# Mutating a nanobody against an FHA domain

A leucine sits on a loop of the target, an FHA domain-containing protein from Actinomycetes, offering a greasy side chain in a site that also holds acidic and polar groups. The starting nanobody meets that leucine with its CDR2 loop, while its other loops and framework cover the surrounding surface.

Target sequence: SFETADDLTTGRFRIRSQAEAQVTDNDQRTRTRSARAVLVVNGTRHPLRAPGLVVGRGTEADLRINDPGISRQHVEFIVNGDDLEVVDLGSTNGMLVNGTKAGRAVLHDGSEVKIGRTTMTVRVDGEA

Starting nanobody: QVQLQESGGGLVQAGGSLRLSCAASGSISSSYSVTWYRQAPGKQREWVATMPINGKAVYASSVEGRFTLSRDNAKNTVYLQMNSLKPEDTAVYYCNLREGNSRYWGQGTQVTVSS

The predicted pose of the binder on its target:
């Protein structure tokens, strides 16, 4: 009954977990559809799941990078269906996307985002 | 724990203004960020704006110049002032609050802009 509201439920949703009647919410079959892209950082793959991924040096980042040129919250990768973006969160040193300084950018398979001395590469599942 | 309440949505004519609030209750530090998303019927959720910890708000291209974020730390509330509203701004607006590793979502508030 409220299957279409899954992505709209509150983040710490414990009270009204999908229809109080029956809960077959353990969606093992649809397990990874939302994680079609990854961010490769220092050889490690990090899933890019909706709504996104905050990268920075501080505890408020989802992906913390020990790089002194990186702000506490530096950039946010935004996942909106098939669309991927990155936005600079007012960082001190800014970001480069494919070598070009930008405050925001649309991302594709192979896009490179550099902050501080760290380069992050987008890889989209099924792309070459 | 932290609970979020969104408010301020409603029906407005094109060109009008609304102010949305994302109010956090409970014990919360001043080190939080808030992101607004919106979702129109039949569309995917869309990023609108982020107020990061440093207070330097950033906006989606579609709303920059028309929407303004502000923060009242005494009330632990982030406001989204929406001016020059267009029918394409019609959506349910959601706030997401990040404090440390915790993420909190509001229930959403409907904004409807009539032409």
């Amino acid at each position: 009954s409220f299957e279409t509201a899954d992505d709209l439920t509150t983040g710490r949703f414990r009270i009204r977990s999908q229809a109080e009647a029956q809960v077959t919410d353990n969606d093992q079959r649809t397990r990874t559809r939302s994680a079609r892209a990854v961010l490769v950082v220092n050889g490690t793959r990090h899933p890019l799941r909706a709504p996104g991924l905050v990268v920075g040096r501080g505890t408020e980042a989802d992906l913390r990078i020990n790089d002194p040129g990186i702000s506490r919250q530096h950039v946010e990768f935004i996942v909106n269906g098939d669309d991927l973006e990155v936005v600079d969160l007012g960082s001190t040193n800014g970001m480069l996307v494919n070598g070009t300084k930008a405050g925001r950018a649309v991302l594709h398979d192979g896009s490179e985002v550099k902050i501080g001395r760290t380069t992050m590469t987008v890889r989209v599942d099924g792309e070459a | 724990q932290v609970q979020l309440q969104e408010s301020g949505g409603g029906l407005v004519q094109a060109g009008g203004s609304l102010r949305l609030s994302c109010a956090a209750s409970g014990s919360i530090s001043s080190s939080y960020s808030v992101t607004w998303y919106r979702q129109a019927p039949g569309k995917q959720r869309e990023w609108v704006a982020t107020m990061p910890i440093n207070g330097k708000a950033v906006y989606a291209s579609s709303v920059e110049g028309r929407f303004t974020l502000s923060r009242d730390n005494a009330k632990n509330t982030v406001y989204l002032q929406m001016n020059s509203l267009k029918p394409e701004d019609t959506a349910v607006y959601y706030c997401n609050l990040r404090e440390g590793n915790s993420r909190y979502w509001g229930q959403g508030t409907q904004v409807t802009v009539s032409s």

All structures and binding effects here are computed, and none has been measured. Residues are numbered sequentially along each chain, without an antibody numbering scheme. Each step mutates the best design so far, called the reference, which at first is the starting nanobody.

## Step 1: Pro52Leu

Pro52, in the binder's CDR2, rests against that leucine, the target's Leu89. What happens when it becomes a leucine too?

Prediction: The variant underperforms in silico by a wide margin, and no reliable binding pose emerges. Proline restricts its backbone, so the loop may lose a shape that hydrophobicity alone cannot supply.

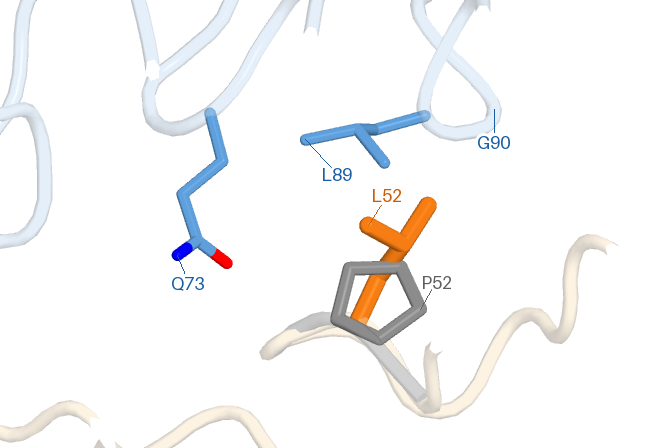
Pro52Leu overlaid on the earlier pose near Gln73, Leu89 and Gly90, with the old side chain gray, the new one orange and target residues blue. Dashes in these pictures mark polar contacts in a single prediction; only those that persist from model to model count as bonds in the text.

## Step 2: Pro52Tyr

How does an aromatic ring fare in place of the same proline, against the target's Leu89?

Prediction: Tyrosine also underperforms heavily in silico, with no convincing pose. Both replacements are larger than proline and free the backbone, so either crowding or lost rigidity could be responsible.

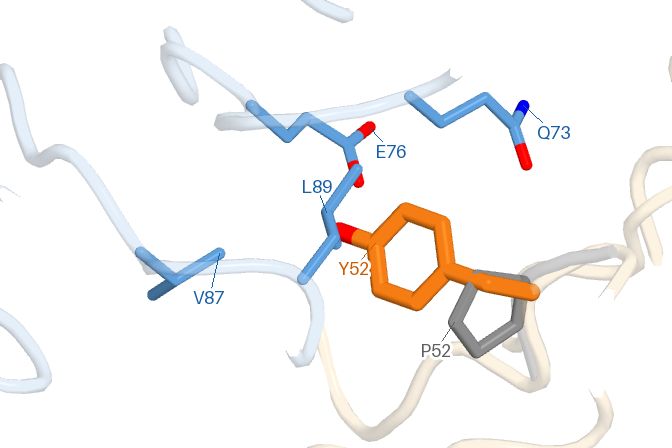
Pro52Tyr overlaid on the earlier pose, with the target's Gln73, Glu76, Val87 and Leu89.

## Step 3: Asn54Ile

The binder's Asn54, also in CDR2, hydrogen-bonds to the backbone of the target's Leu89 and Gly90. What does isoleucine do here?

Prediction: In silico, it underperforms badly, leaving the complex uncertain. An isoleucine side chain cannot hydrogen-bond, so it probably leaves the target's polar backbone without a partner.

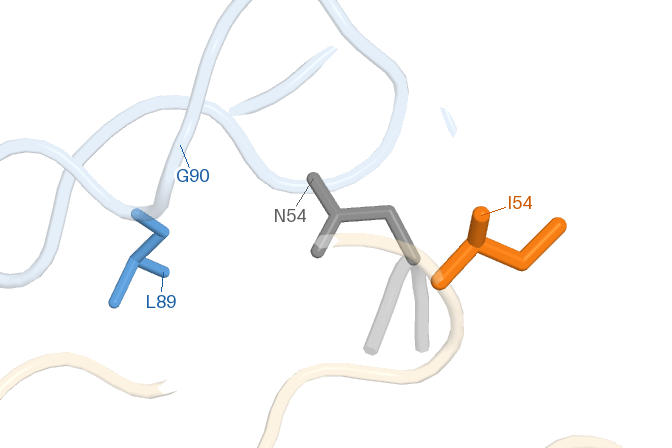
Asn54Ile overlaid on the earlier pose, beside the target's Leu89 and Gly90.

## Step 4: Arg98Gly

In CDR3, Arg98 lies against the target's Val54 and forms a salt bridge with its Asp62. What follows from removing the side chain?

Prediction: The mutant greatly underperforms in silico and finds no dependable pose. Arginine offers a hydrocarbon stem for the valine and a positive tip for the aspartate, and losing both is the likely cost.

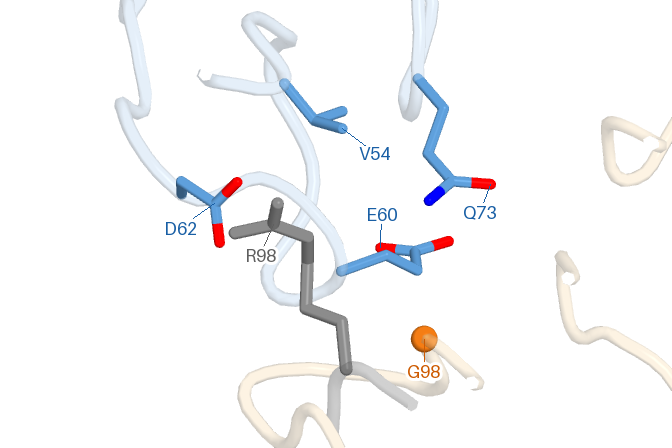
Arg98Gly with the target's Val54, Glu60, Asp62 and Gln73.

## Step 5: Ser31Lys

Ser31, in CDR1, only grazes the target's Glu60. How does a positive charge fare near that acid?

Prediction: Lysine underperforms the reference in silico, and by a lot. The binder shifts, and Lys31 makes no lasting contact with the target. The contacts do not explain so large a drop.

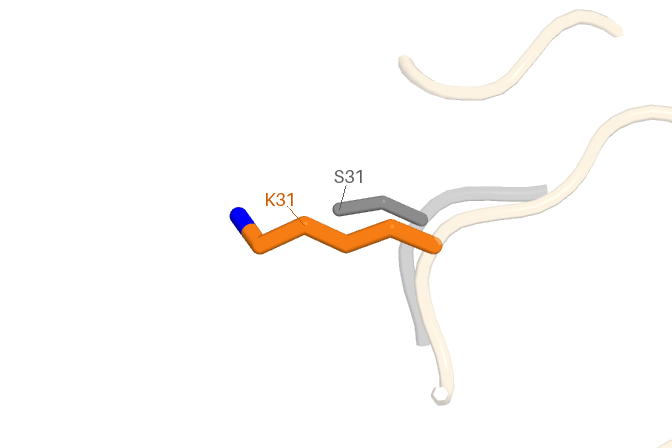
Ser31Lys, with the old binder overlaid on the new pose and no target residue close enough to draw.

## Step 6: Ile53Val

Ile53 of CDR2 nestles against the target's Glu60 and Gln73, and its backbone hydrogen-bonds to that glutamine. What is the effect of trimming one carbon?

Prediction: Valine substantially underperforms in silico, with no trustworthy pose. It could in principle make the same backbone bond, which suggests that isoleucine's extra reach matters for the fit.

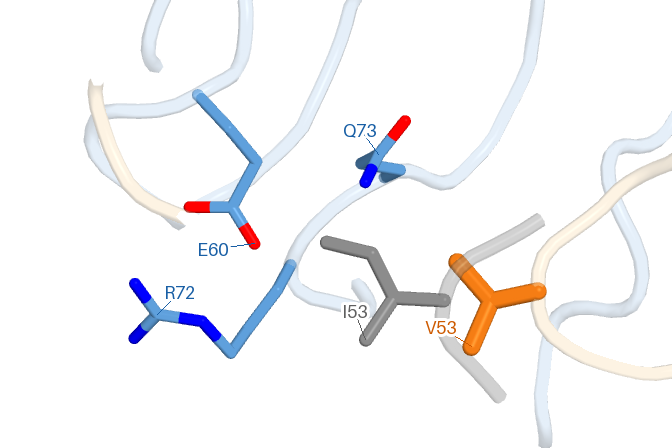
Ile53Val near the target's Glu60, Arg72 and Gln73.

## Step 7: Ser31His

What if the binder's Ser31, with its faint touch on the target's Glu60, becomes histidine?

Prediction: By a large margin, the variant underperforms in silico. The pose moves and His31 finds no steady partner. As with lysine, a larger side chain may disturb CDR1, though the contacts show no clear cause.

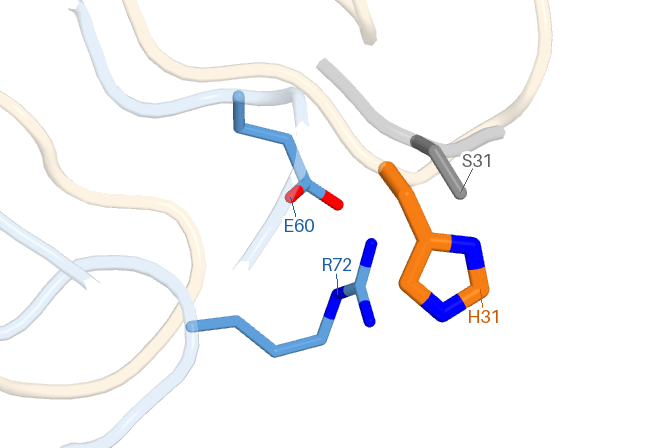
Ser31His with the target's Glu60 and Arg72.

## Step 8: Ser33Lys

Ser33, further along CDR1, hydrogen-bonds to the target's Gln73. How does a long, charged donor compare with the small hydroxyl?

Prediction: Lysine underperforms severely in silico, and the binder's placement becomes uncertain. The space beside the glutamine may suit a short polar group and leave too little room for lysine.

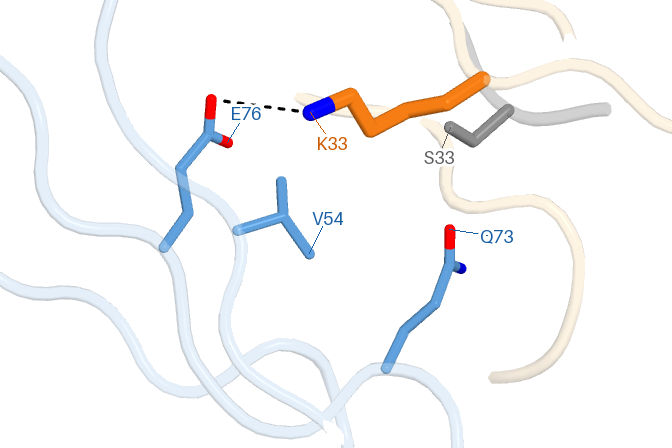
Ser33Lys among the target's Val54, Gln73 and Glu76.

## Step 9: Arg103Asn

Arg103, in CDR3, also forms a salt bridge with the target's Asp62. What happens with a shorter, neutral asparagine?

Prediction: The mutation underperforms markedly in silico. Asn103 hardly reaches the aspartate, and the pose shifts. The binder's Trp47 and Gly100 gain hydrogen bonds, but its Ile53 and Ser61 lose theirs, and its Arg98 leaves the target's Val54. The salt bridge probably helps hold the wider interface in register.

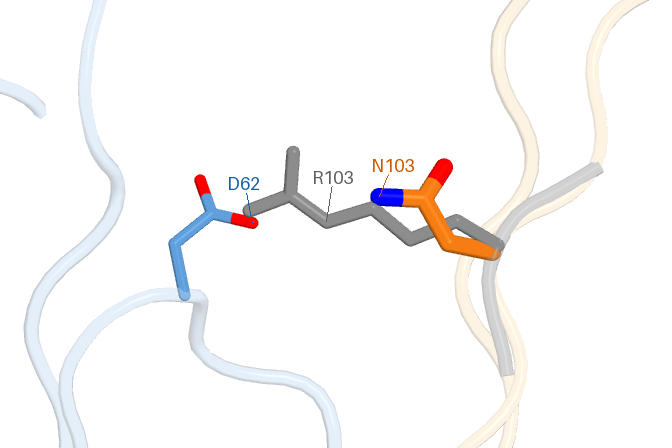
Arg103Asn by the target's Asp62, with the old binder overlaid on the new pose.

## Step 10: Asn101Gly

Asn101 of CDR3 just brushes the target's Thr59. What does glycine change here?

Prediction: This variant outperforms the reference in silico and replaces it, so Gly101 is carried forward. Contact with the threonine stays faint, but the pose adjusts: the binder's Trp47 now leans on the target's Glu76, and its Ile53 on the target's Arg72. Glycine's backbone freedom may let CDR3 settle more comfortably.

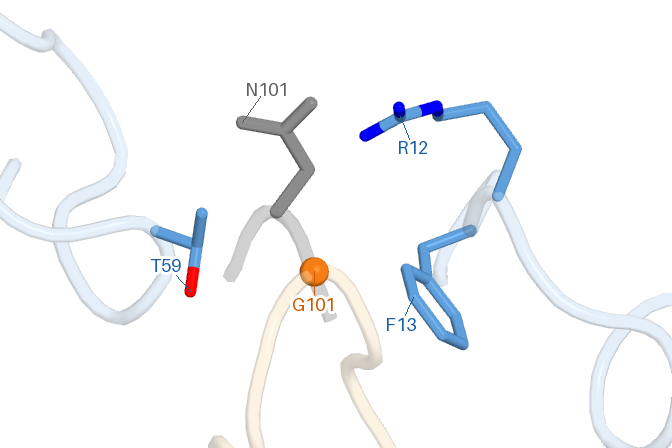
Asn101Gly with the target's Arg12, Phe13 and Thr59.

## Step 11: Tyr104Asn

The binder's Tyr104, at the end of CDR3, makes only glancing contact with the target's Leu8. How does asparagine fare instead?

Prediction: It underperforms the new reference in silico. Asn104 has no stable target contact, and the binder moves. Its Tyr37 gains a hydrogen bond to the target's Glu76, but the packing gained in step 10 disappears, along with Ile53's backbone bond to the target's Gln73. The ring may support the nanobody's own loop.

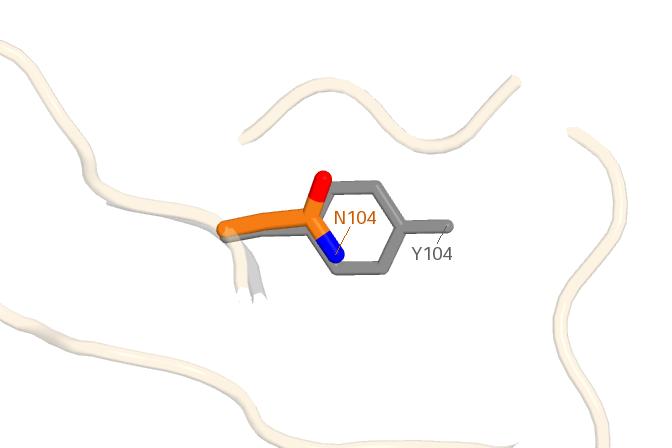
Tyr104Asn, with the old binder overlaid on the new pose and no target residue within drawing range.

## Step 12: Ser33Ile

What if the binder's Ser33 trades its hydrogen bond to the target's Gln73 for a branched hydrophobic side chain?

Prediction: In silico, isoleucine underperforms. It sits against the target's Glu60 and Gln73, and the binder's Trp47 gains a backbone hydrogen bond to the target's Asn80, but the shifted pose loses the packing from step 10. Together with the lysine result, this points to a position that prefers something small and polar.

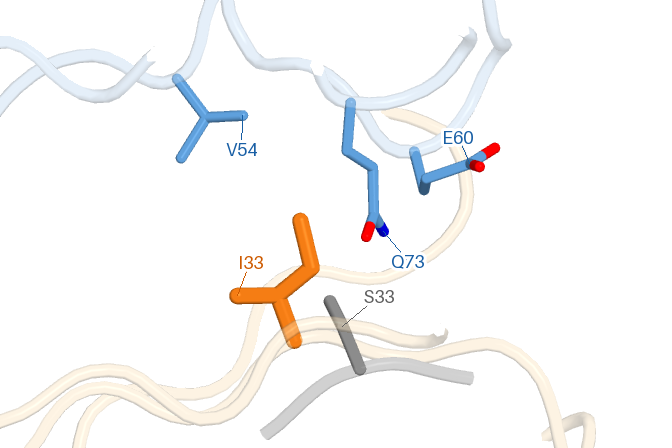
Ser33Ile beside the target's Val54, Glu60 and Gln73.

## Step 13: Val58Phe

In the reference, Val58 of CDR2 lightly touches the target's Val87, Asp88 and Leu89. What does a phenylalanine do in that space?

Prediction: The variant underperforms sharply in silico, with no credible pose. Light contact need not mean spare room, and the rigid ring probably crowds this stretch of the target.

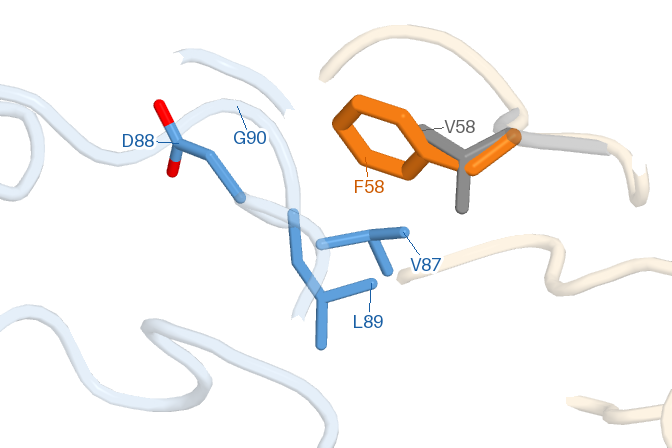
Val58Phe overlaid on the earlier pose, with the target's Val87, Asp88, Leu89 and Gly90.

## Step 14: Tyr59Asp

The backbone of the binder's Tyr59, in CDR2, hydrogen-bonds to the target's Arg104. How does an acid fare so near that positive charge?

Prediction: Aspartate underperforms in silico by a long way. The backbone bond survives, but no salt bridge joins it. As the pose shifts, the binder's Glu64 loses its own salt bridge to that arginine, its Gln44 lets go of the target's Gly81, and its Ile53 leaves the target's Arg72. The tyrosine may be bracing the nanobody's fold.

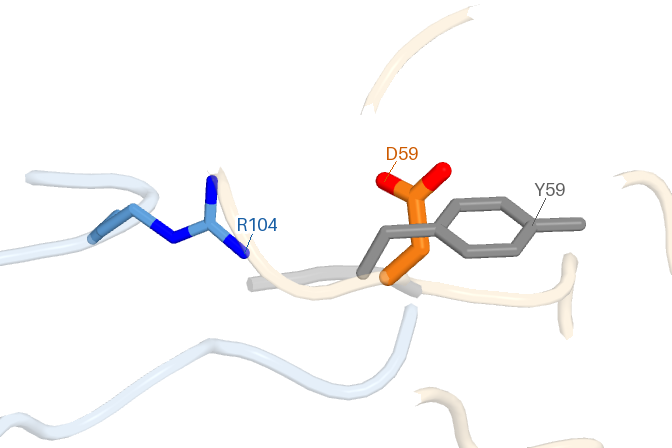
Tyr59Asp next to the target's Arg104.

## Step 15: Gly100Asp

Gly100, in CDR3, skims the target's Thr59 and Glu60. What comes of placing an aspartate here?

Prediction: The mutant outperforms the reference in silico and takes its place, carrying Asp100 forward with Gly101. Asp100 hydrogen-bonds to the target's Thr59, whose backbone also pairs with that of Gly101. In the adjusted pose, the binder's Trp47 leaves the target's Glu76, and its Glu64 loses the salt bridge to the target's Arg104. Anchoring the CDR3 tip plausibly outweighs those losses.

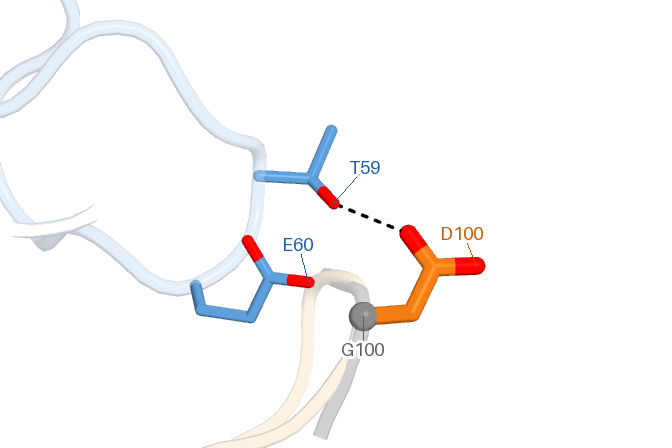
Gly100Asp with the target's Thr59 and Glu60.

## Step 16: Arg98Ile

The binder's Arg98 now lies along the target's Val54 and Asp62, still salt-bridged to the latter. How does a purely hydrophobic side chain compare?

Prediction: Isoleucine underperforms in silico. It contacts the target's Val54, Glu60 and Gln73, with a backbone bond to the glutamine, but the salt bridge is gone. The binder shifts, gaining hydrogen bonds from its Thr35 and Tyr37 to the target's Glu76 while its Thr50 and Ile53 lose contacts. As with glycine, the missing charge probably matters.

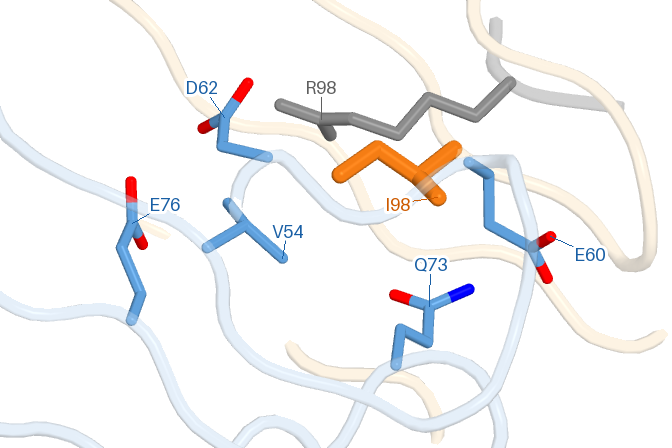
Arg98Ile among the target's Val54, Glu60, Asp62, Gln73 and Glu76.

## The final design: Gly100Asp + Asn101Gly

The best design is the reference from step 15. It far outperforms the starting nanobody in silico, and its interface is predicted with confidence.

Final nanobody: QVQLQESGGGLVQAGGSLRLSCAASGSISSSYSVTWYRQAPGKQREWVATMPINGKAVYASSVEGRFTLSRDNAKNTVYLQMNSLKPEDTAVYYCNLREDGSRYWGQGTQVTVSS

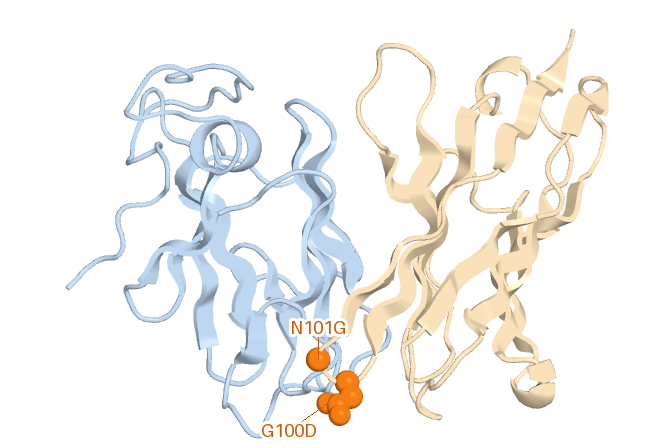
The whole final complex, with the target pale blue, the binder pale orange and the side chains that differ from the start as orange spheres.

## What this target wants from a binder

The predictions favor a closely fitted CDR2: Pro52 against the target's Leu89, Asn54 bonding to the backbone of its Gly90, and a full-length Ile53 against its Glu60 and Gln73. That glutamine also suits a small polar partner, the binder's Ser33.

In CDR3, they favor arginines at 98 and 103 for the target's Asp62, and a hydrogen-bonding Asp100 followed by a flexible Gly101 at its Thr59.

Other modelled contacts go untested by mutation. The binder's Tyr37 and Trp105 meet the target's Pro51, and its Trp47 covers the target's Ile78 and Val87. Its Gln44, Thr50 and Ser61 hydrogen-bond to the target's Gly81, Glu76 and Arg104, respectively.

The predictions argue against adding bulk at binder positions 31, 33, 52 and 58, trading polar or charged contacts for hydrophobic ones, and swapping the tyrosines at 59 and 104 for small polar residues, even though their rings appear to do little at the interface.